# Mutating an antibody Fv against a phage minor tail protein

The target, a minor tail protein from unclassified Caudoviricetes: MFELVLCFPFGKGGRSDSVERISAGHVPQMGSTLNIDGGRRNGSWKVEHIGQTVTDGVLKNEIYVYLEESD

The starting antibody Fv: VH: QVQLVESGPEMRKPGESLKISCKTSGYTFTNYYIAWVRQLPGKGLQWMGIISPSDGETRYHPSVQGHVTMSTDSSLTTAYLQWSSLKASDTGIYYCARVKKERRNLLVMDSWGQGTLVTVSS VL: DIQLTQSPDSLAVSLGERATINCKSSQSLLPPGLNRSRLAWYQHKSGQPPKLLFFWASTRASGVSDRFSGSGSGTDFTLTIDNLQAEDVALYYCQHDDNGYLNFGQGTKLEIK

Computed backbone of the complex, before any changes:
Amino acid sequence: MFELVLCFPFGKGGRSDSVERISAGHVPQMGSTLNIDGGRRNGSWKVEHIGQTVTDGVLKNEIYVYLEESD
Amino acid sequence: QVQLVESGPEMRKPGESLKISCKTSGYTFTNYYIAWVRQLPGKGLQWMGIISPSDGETRYHPSVQGHVTMSTDSSLTTAYLQWSSLKASDTGIYYCARVKKERRNLLVMDSWGQGTLVTVSS
Amino acid sequence: DIQLTQSPDSLAVSLGERATINCKSSQSLLPPGLNRSRLAWYQHKSGQPPKLLFFWASTRASGVSDRFSGSGSGTDFTLTIDNLQAEDVALYYCQHDDNGYLNFGQGTKLEIK
Repeated sequence: MFELVLCFPFGKGGRSDSVERISAGHVPQMGSTLNIDGGRRNGSWKVEHIGQTVTDGVLKNEIYVYLEESD
Repeated sequence: QVQLVESGPEMRKPGESLKISCKTSGYTFTNYYIAWVRQLPGKGLQWMGIISPSDGETRYHPSVQGHVTMSTDSSLTTAYLQWSSLKASDTGIYYCARVKKERRNLLVMDSWGQGTLVTVSS
Repeated sequence: DIQLTQSPDSLAVSLGERATINCKSSQSLLPPGLNRSRLAWYQHKSGQPPKLLFFWASTRASGVSDRFSGSGSGTDFTLTIDNLQAEDVALYYCQHDDNGYLNFGQGTKLEIK
């Protein structure tokens, strides 16, 4: 299981604390679409970027998924 | 070519209402945000707020929250800044700017209007 | 709330020399999982609208002379103008983007010495 940190833009439900944390069986592909069903972030989101951090030689557990509005 | 054309200079007395406009052209209005930035006499640039034409989402700087209202009309590709009751301290130059949504959720003000001078005095 | 402090408040530099303007943020402008800071620079000449110079701290906006450069990351940022020209006399502002809040530093006035 991966810990995904979904990072939302301003607008379309985005705020200053614009992250949601989810568990996933896989990491979404860059350029793919995440469709969120329900809630204030309901809609279609494009995966624009995947970010990870190494601290002191250790890969951190979080995978940052940067989202943008999808048409 | 991208253009933002603001309404002309305004003179008002304290307590009066005012609505200034920012007519845009040369791009798809709903794909960008609009920001308002002012310069008061003897002061630097102050961001006032940002509005999303596509969903109406706004952010206001606390110093103007409740004092001004931003709005848009997508059919006219126009943004508005409005006061219901002006103060003398509102005297200054008001710029509109197009806000581009760069990758990784960065916002930049990449095109600007020419500015609207608002003078509020008795 | 993120504060941007510019230094100096004003400076005078001889034509053809280098001007250096600093911007310091009270908090890191580095978004999680990224190595680029959410910091922009603007030029504001008297009688004209502001002009975007840089975003992501060091990415040059279209139409900006290569005499200008932006650098820095995290909390400390620098705008450098080489071979200063008379047309560079202006106010310069750093600006951060914090999820739709687009606040400016206090500004730095650049003059010819």

The site combines a target loop, roughly F8 to S18, with strands that include H49 to G51 and Y64 to E69. At the start, heavy CDR-H1 and CDR-H2 gather around F10, while CDR-H3 reaches P9, E48 and H49. Light CDR-L1 lies against Y64 and Y66, and CDR-L3 meets R15.

Antibody residues are marked heavy or light, and unmarked residues are the target's. Numbering is sequential along each chain. Each round mutates the parent, the best design so far. All structures and outcomes reflect how a computer model sees the interface, and none is measured in a lab.

## Heavy K101R/N105H

In CDR-H3, heavy K101 has no lasting contact, while heavy N105 touches P9 and hydrogen-bonds to the C7 backbone. What happens with arginine and histidine in their places?

The pair outperforms the start in silico and becomes the parent. Heavy R101 rests on P9 and forms salt bridges with E68 and E69. Heavy H105 nestles among C7, F8, P9 and Y66, hydrogen-bonding to the L67 backbone. Arginine's reach and histidine's flat, polar ring may both contribute.

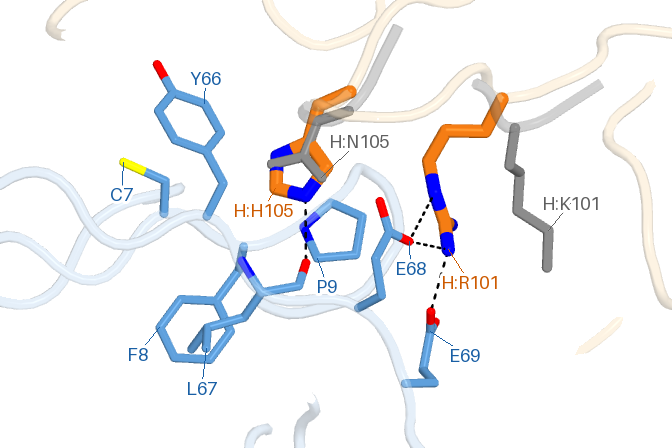
Heavy K101R/N105H near C7, P9, Y66, E68 and E69, with old side chains gray, new ones orange and target residues blue. The close-ups each come from a single predicted structure, whose polar contacts are dashed; only those that persist from model to model count as bonds in the text.

## Heavy R101N and light D98E

Heavy R101 pairs with E68 and E69, and light D98 in CDR-L3 with R15. How do a neutral amide and a longer acid compare?

They underperform in silico, so the parent stays. The antibody shifts and those salt bridges disappear. Heavy N101 hydrogen-bonds to the F10 backbone, while light E98 only grazes D17. Lost charge pairing at either position could be responsible.

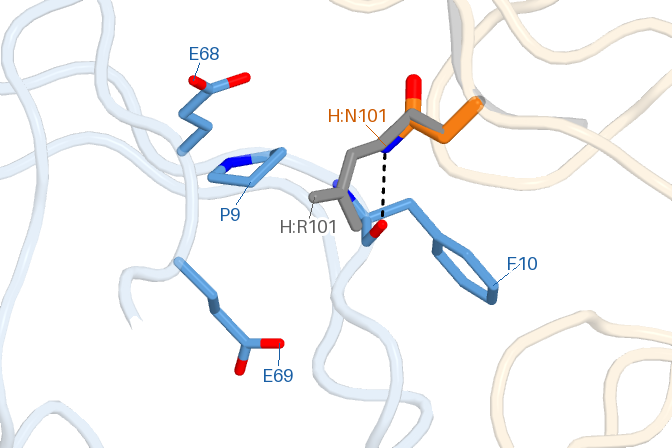
Heavy R101N beside P9, F10, E68 and E69.

## Heavy D55Y/R59L/R104Y/M109F

In CDR-H2, heavy D55 touches G11, and heavy R59 spans F10, G14 and R15. In CDR-H3, heavy R104 engages E48 and H49, while heavy M109 has no regular partner. What comes of making these positions aromatic or hydrophobic?

In silico, the set outperforms the parent and replaces it. Heavy Y55 covers G11 and K12, heavy L59 touches R15, and heavy F109 stays off the target. Heavy Y104 keeps H49 but gives up the E48 salt bridge. Better loop coverage may help, though this round cannot apportion credit.

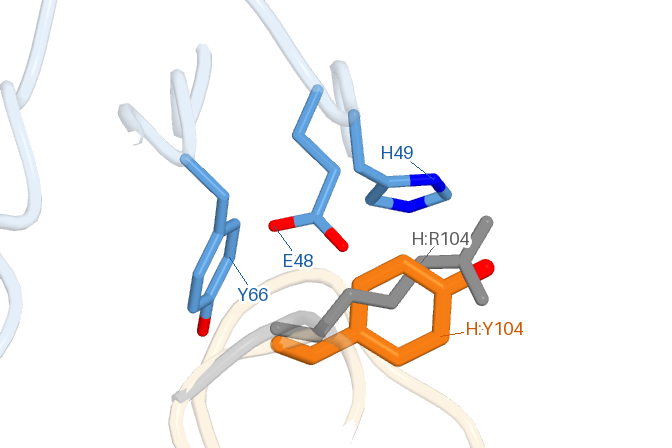
Heavy R104Y with E48, H49 and Y66.

## Heavy Y33N/Y55D

Heavy Y33 in CDR-H1 leans on F10 and hydrogen-bonds to its backbone, and heavy Y55 covers G11 and K12. How do smaller polar residues fare?

This variant underperforms in silico and is dropped. Heavy N33 still touches F10 but lacks the hydrogen bond, and heavy D55 merely skims the loop. Both may be too short to hold it closely.

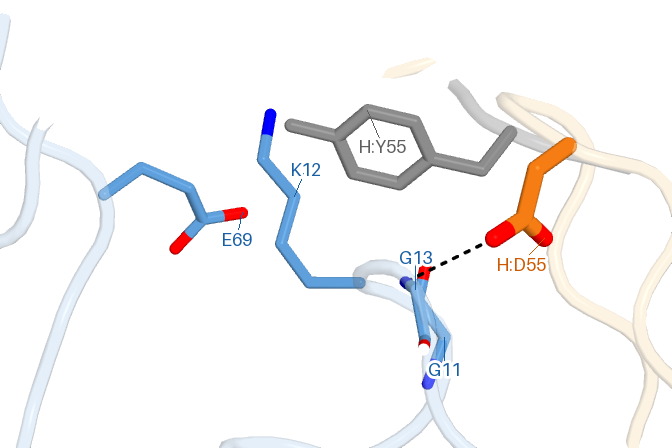
Heavy Y55D near G11, K12, G13 and E69.

## Light N99R

Light N99 now only brushes S16 and D17. Does arginine make a difference?

It roughly matches the parent in silico and is not kept. Light R99 hydrogen-bonds to R15 through its own backbone, so the added charge seems to go unused.

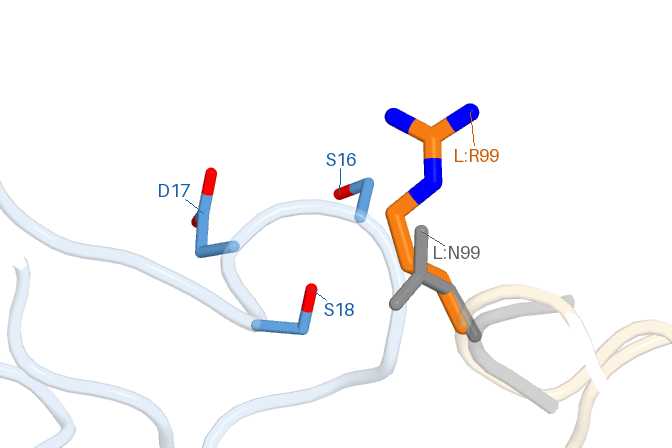
Light N99R beside S16, D17 and S18.

## Heavy R101A and light Y101Q

Heavy R101 contacts P9, E68 and E69, while light Y101 in CDR-L3 lies against R15 and hydrogen-bonds to it. What if they become alanine and glutamine?

The design underperforms badly in silico, and the parent stands. Neither new residue keeps hold of the target. Both probably lack the reach, and either could account for the drop.

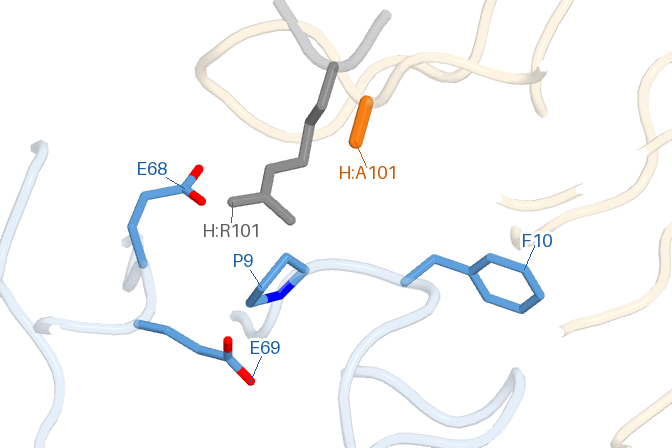
Heavy R101A with P9, F10, E68 and E69.

## Heavy Y33G/E57R/L59F and light N99L

Heavy Y33 holds F10, heavy E57 touches F10 and G11, heavy L59 meets R15, and light N99 skims S16 and D17. How does the loop take to this reshaping, which includes a charge reversal?

By a wide margin, the variant underperforms in silico and is discarded. Heavy F59 reaches F10 and R15, and light L99 touches S18. However, heavy G33 loses F10, and heavy R57 sits near the similarly charged R40. The missing ring and repulsion plausibly outweigh the gains.

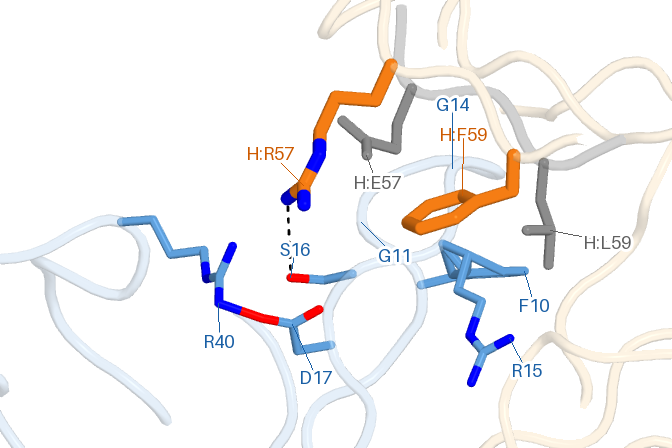
Heavy E57R/L59F among F10, G11, R15 and R40.

## Heavy Y33K/Y55F/Y104R and light P31V

Heavy Y33, heavy Y55 and heavy Y104 rest on F10, G11–K12 and H49, respectively. Light P31 in CDR-L1 hardly reaches Y66. What follows from replacing them together?

The combination underperforms sharply in silico and is set aside. Heavy R104 regains the E48 salt bridge, but heavy K33 lacks the F10 backbone bond and heavy F55 only grazes G11. Light V31 remains peripheral. A looser fit along the loop is a likely cause.

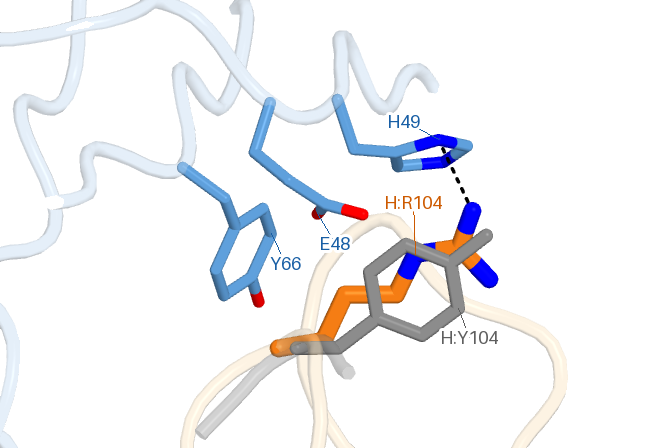
Heavy Y104R near E48, H49 and Y66.

## Heavy I50L

Heavy I50 in CDR-H2 sits against F10. Does moving the side chain's branch point matter?

The two designs are about level in silico, and isoleucine stays. Heavy L50 also meets F10, suggesting that either hydrophobic shape fits.

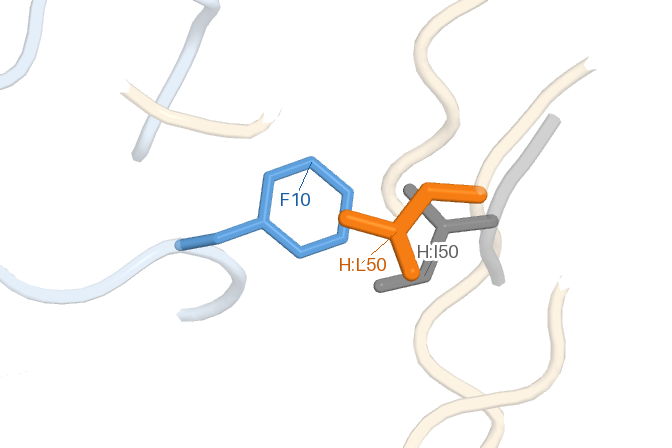
Heavy I50L beside F10.

## Heavy R101T/R103K

Heavy R101 bridges to E68 and E69, whereas heavy R103 scarcely touches E48. How do threonine and lysine serve?

They underperform heavily in silico and are not retained. Heavy T101 has no stable contact, and heavy K103 is as marginal as its predecessor. The lost salt bridges are the likelier cause, although neither mutation is isolated.

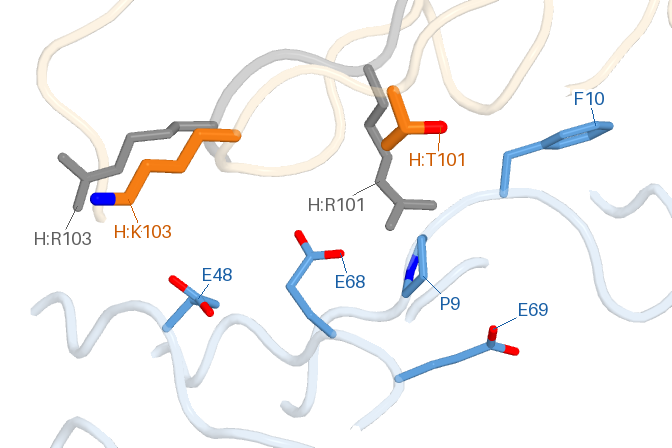
Heavy R101T/R103K with P9, E48, E68 and E69.

## Heavy Y33S/R101L

Heavy Y33 grips F10, and heavy R101 spans P9, E68 and E69. What do a small hydroxyl and a hydrophobic chain offer instead?

In silico they underperform, leaving the parent in place. Heavy S33 only brushes F10. Heavy L101 preserves the P9 contact but cannot pair with the glutamates, so losses of both packing and charge may matter.

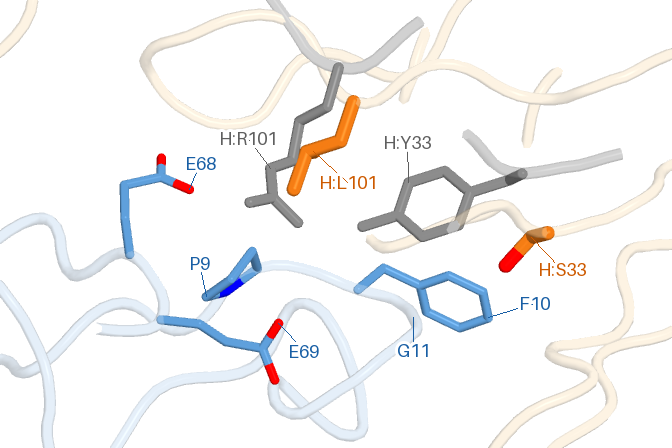
Heavy Y33S/R101L near P9, F10, E68 and E69.

## Heavy I50A/H105K

Heavy I50 supports F10, and heavy H105 sits among C7, F8, P9 and Y66 while bonding to L67. Where do alanine and lysine leave the design?

It underperforms greatly in silico and goes no further. Heavy A50 loses F10, and heavy K105 trades the histidine's contacts for a hydrogen bond to S18. Both changes probably leave gaps in the packing.

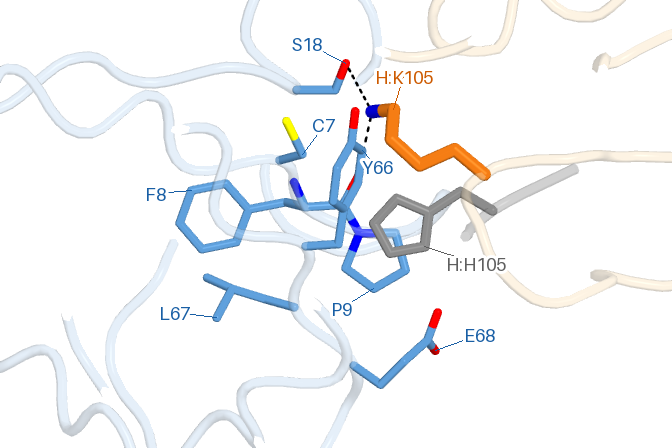
Heavy H105K with C7, F8, P9, S18, Y66 and L67.

## Heavy R101S and light N99I

Heavy R101 reaches P9, E68 and E69, while light N99 lies at the edge of S16 and D17. What is the net effect of serine and isoleucine?

The pair underperforms severely in silico, so the parent continues. Light I99 gains contact with R15, but heavy S101 disengages. The added packing apparently cannot replace what arginine supplies.

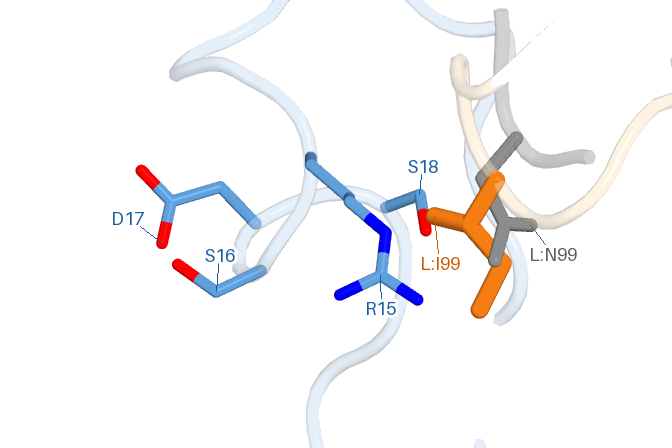
Light N99I beside R15, S16, D17 and S18.

## Heavy Y55N/H105V

Heavy Y55 covers G11 and K12, and heavy H105 lies between C7–P9 and Y66. What happens when smaller side chains replace these rings?

The result underperforms by a large margin in silico and is dropped. The antibody repositions, heavy N55 only skims the loop, and heavy V105 touches E48 and Y66 without bonding to L67. Heavy R101 also loses E69, hinting that these contacts depend on one another.

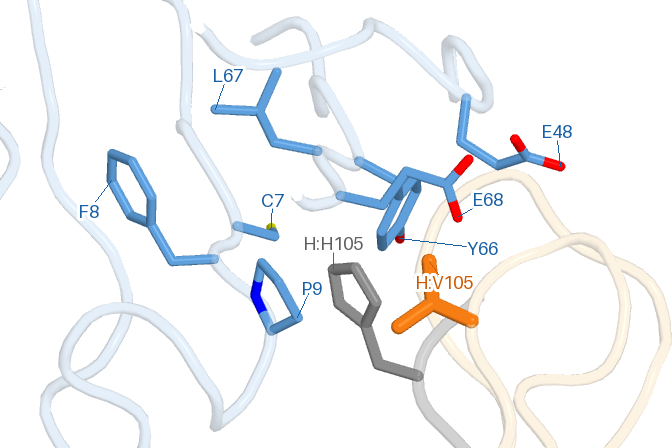
Heavy H105V among C7, F8, P9, E48, Y66 and L67.

## Heavy L106F and light P32I

Heavy L106 in CDR-H3 makes no consistent contact. Light P32 in CDR-L1 rests on Y64, with its backbone hydrogen-bonded to Y66. How do phenylalanine and isoleucine fare?

Together they outperform in silico, giving a new parent. Light I32 spreads across G51, Q52 and Y64, although the Y66 bond and neighboring CDR-L1 contacts lapse. Its broader packing may explain the gain, but heavy F106, still off the target, could act indirectly.

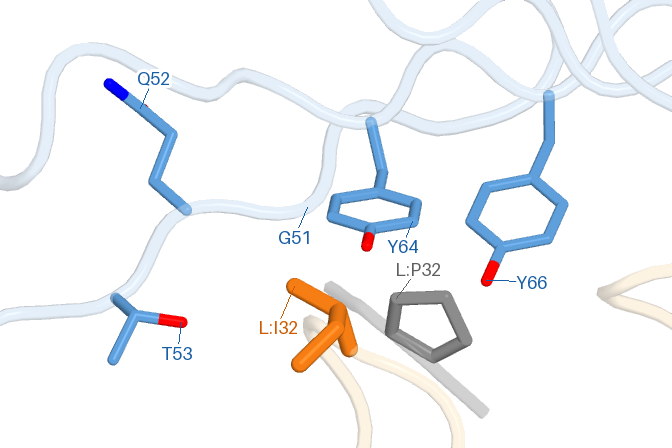
Light P32I with G51, Q52, T53, Y64 and Y66.

## Heavy Y55D

Heavy Y55 now contacts G11, K12 and E69. What does restoring the original aspartate do by itself?

This single mutation underperforms steeply in silico, so tyrosine stays. Heavy D55 keeps only G11, and the CDR-L1 contacts rearrange. Aspartate probably covers too little surface, and its charge may be unwelcome near E69.

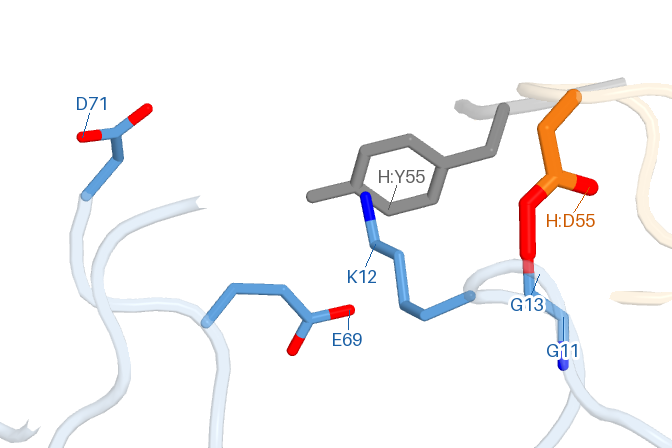
Heavy Y55D near G11, K12, G13, E69 and D71.

## Light L34Y

Light L34 in CDR-L1 has no persistent contact in this parent. Does tyrosine change anything?

The variant outperforms the parent in silico and is carried forward. Light Y34 has no steady partner either. Elsewhere, light I32 gains a backbone hydrogen bond to Y66, and light N99 exchanges S18 for D17. These contacts offer no direct explanation.

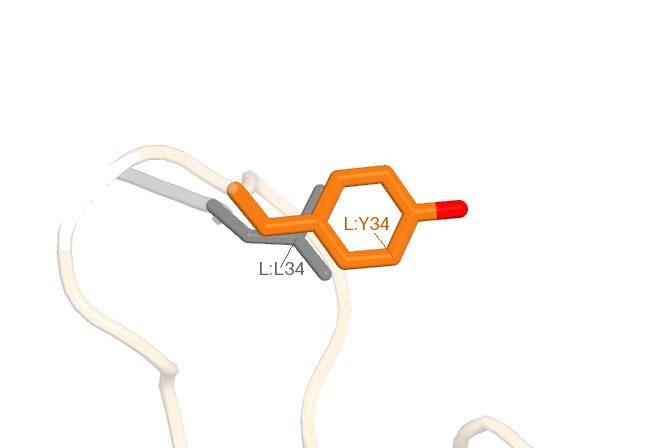
Light L34Y, with no target residue close enough to draw.

## What the target asks of a binder

The best design carries heavy D55Y/R59L/K101R/R104Y/N105H/L106F/M109F and light P32I/L34Y. It far outperforms the start in silico, and its interface is confidently predicted.

Its sequence: VH: QVQLVESGPEMRKPGESLKISCKTSGYTFTNYYIAWVRQLPGKGLQWMGIISPSYGETLYHPSVQGHVTMSTDSSLTTAYLQWSSLKASDTGIYYCARVKRERYHFLVFDSWGQGTLVTVSS VL: DIQLTQSPDSLAVSLGERATINCKSSQSLLPIGYNRSRLAWYQHKSGQPPKLLFFWASTRASGVSDRFSGSGSGTDFTLTIDNLQAEDVALYYCQHDDNGYLNFGQGTKLEIK

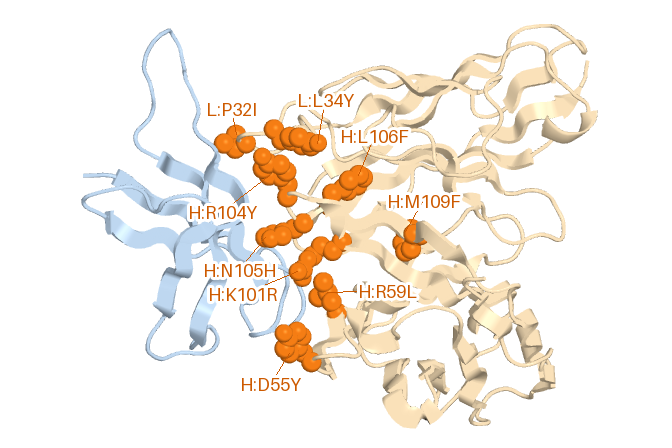
The final complex, with the target pale blue, the antibody pale orange and side chains that differ from the start as orange spheres.

Along the F10 loop, the predictions favor tyrosines at heavy 33 and heavy 55, with isoleucine or leucine at heavy 50. Heavy Y55 has the cleanest support, from a single mutation. In CDR-H3, they favor arginine at heavy 101 to reach E68 and E69, and histidine at heavy 105 to combine packing with a backbone hydrogen bond. Every variant replacing heavy Y33, heavy R101 or heavy H105 underperforms, though always alongside other mutations.

Across the strands, the favored design places heavy Y104 on H49 and Y66 and light I32 on G51, Q52 and Y64, neither tested alone. Light Y34 helps for unclear reasons, and light 99 tolerates arginine without benefit. The predictions argue against shrinking the side chains around F10, removing the charge facing E68 and E69, or putting an acid at heavy 55. More tentatively, they discourage a positive charge at heavy 57, near R40.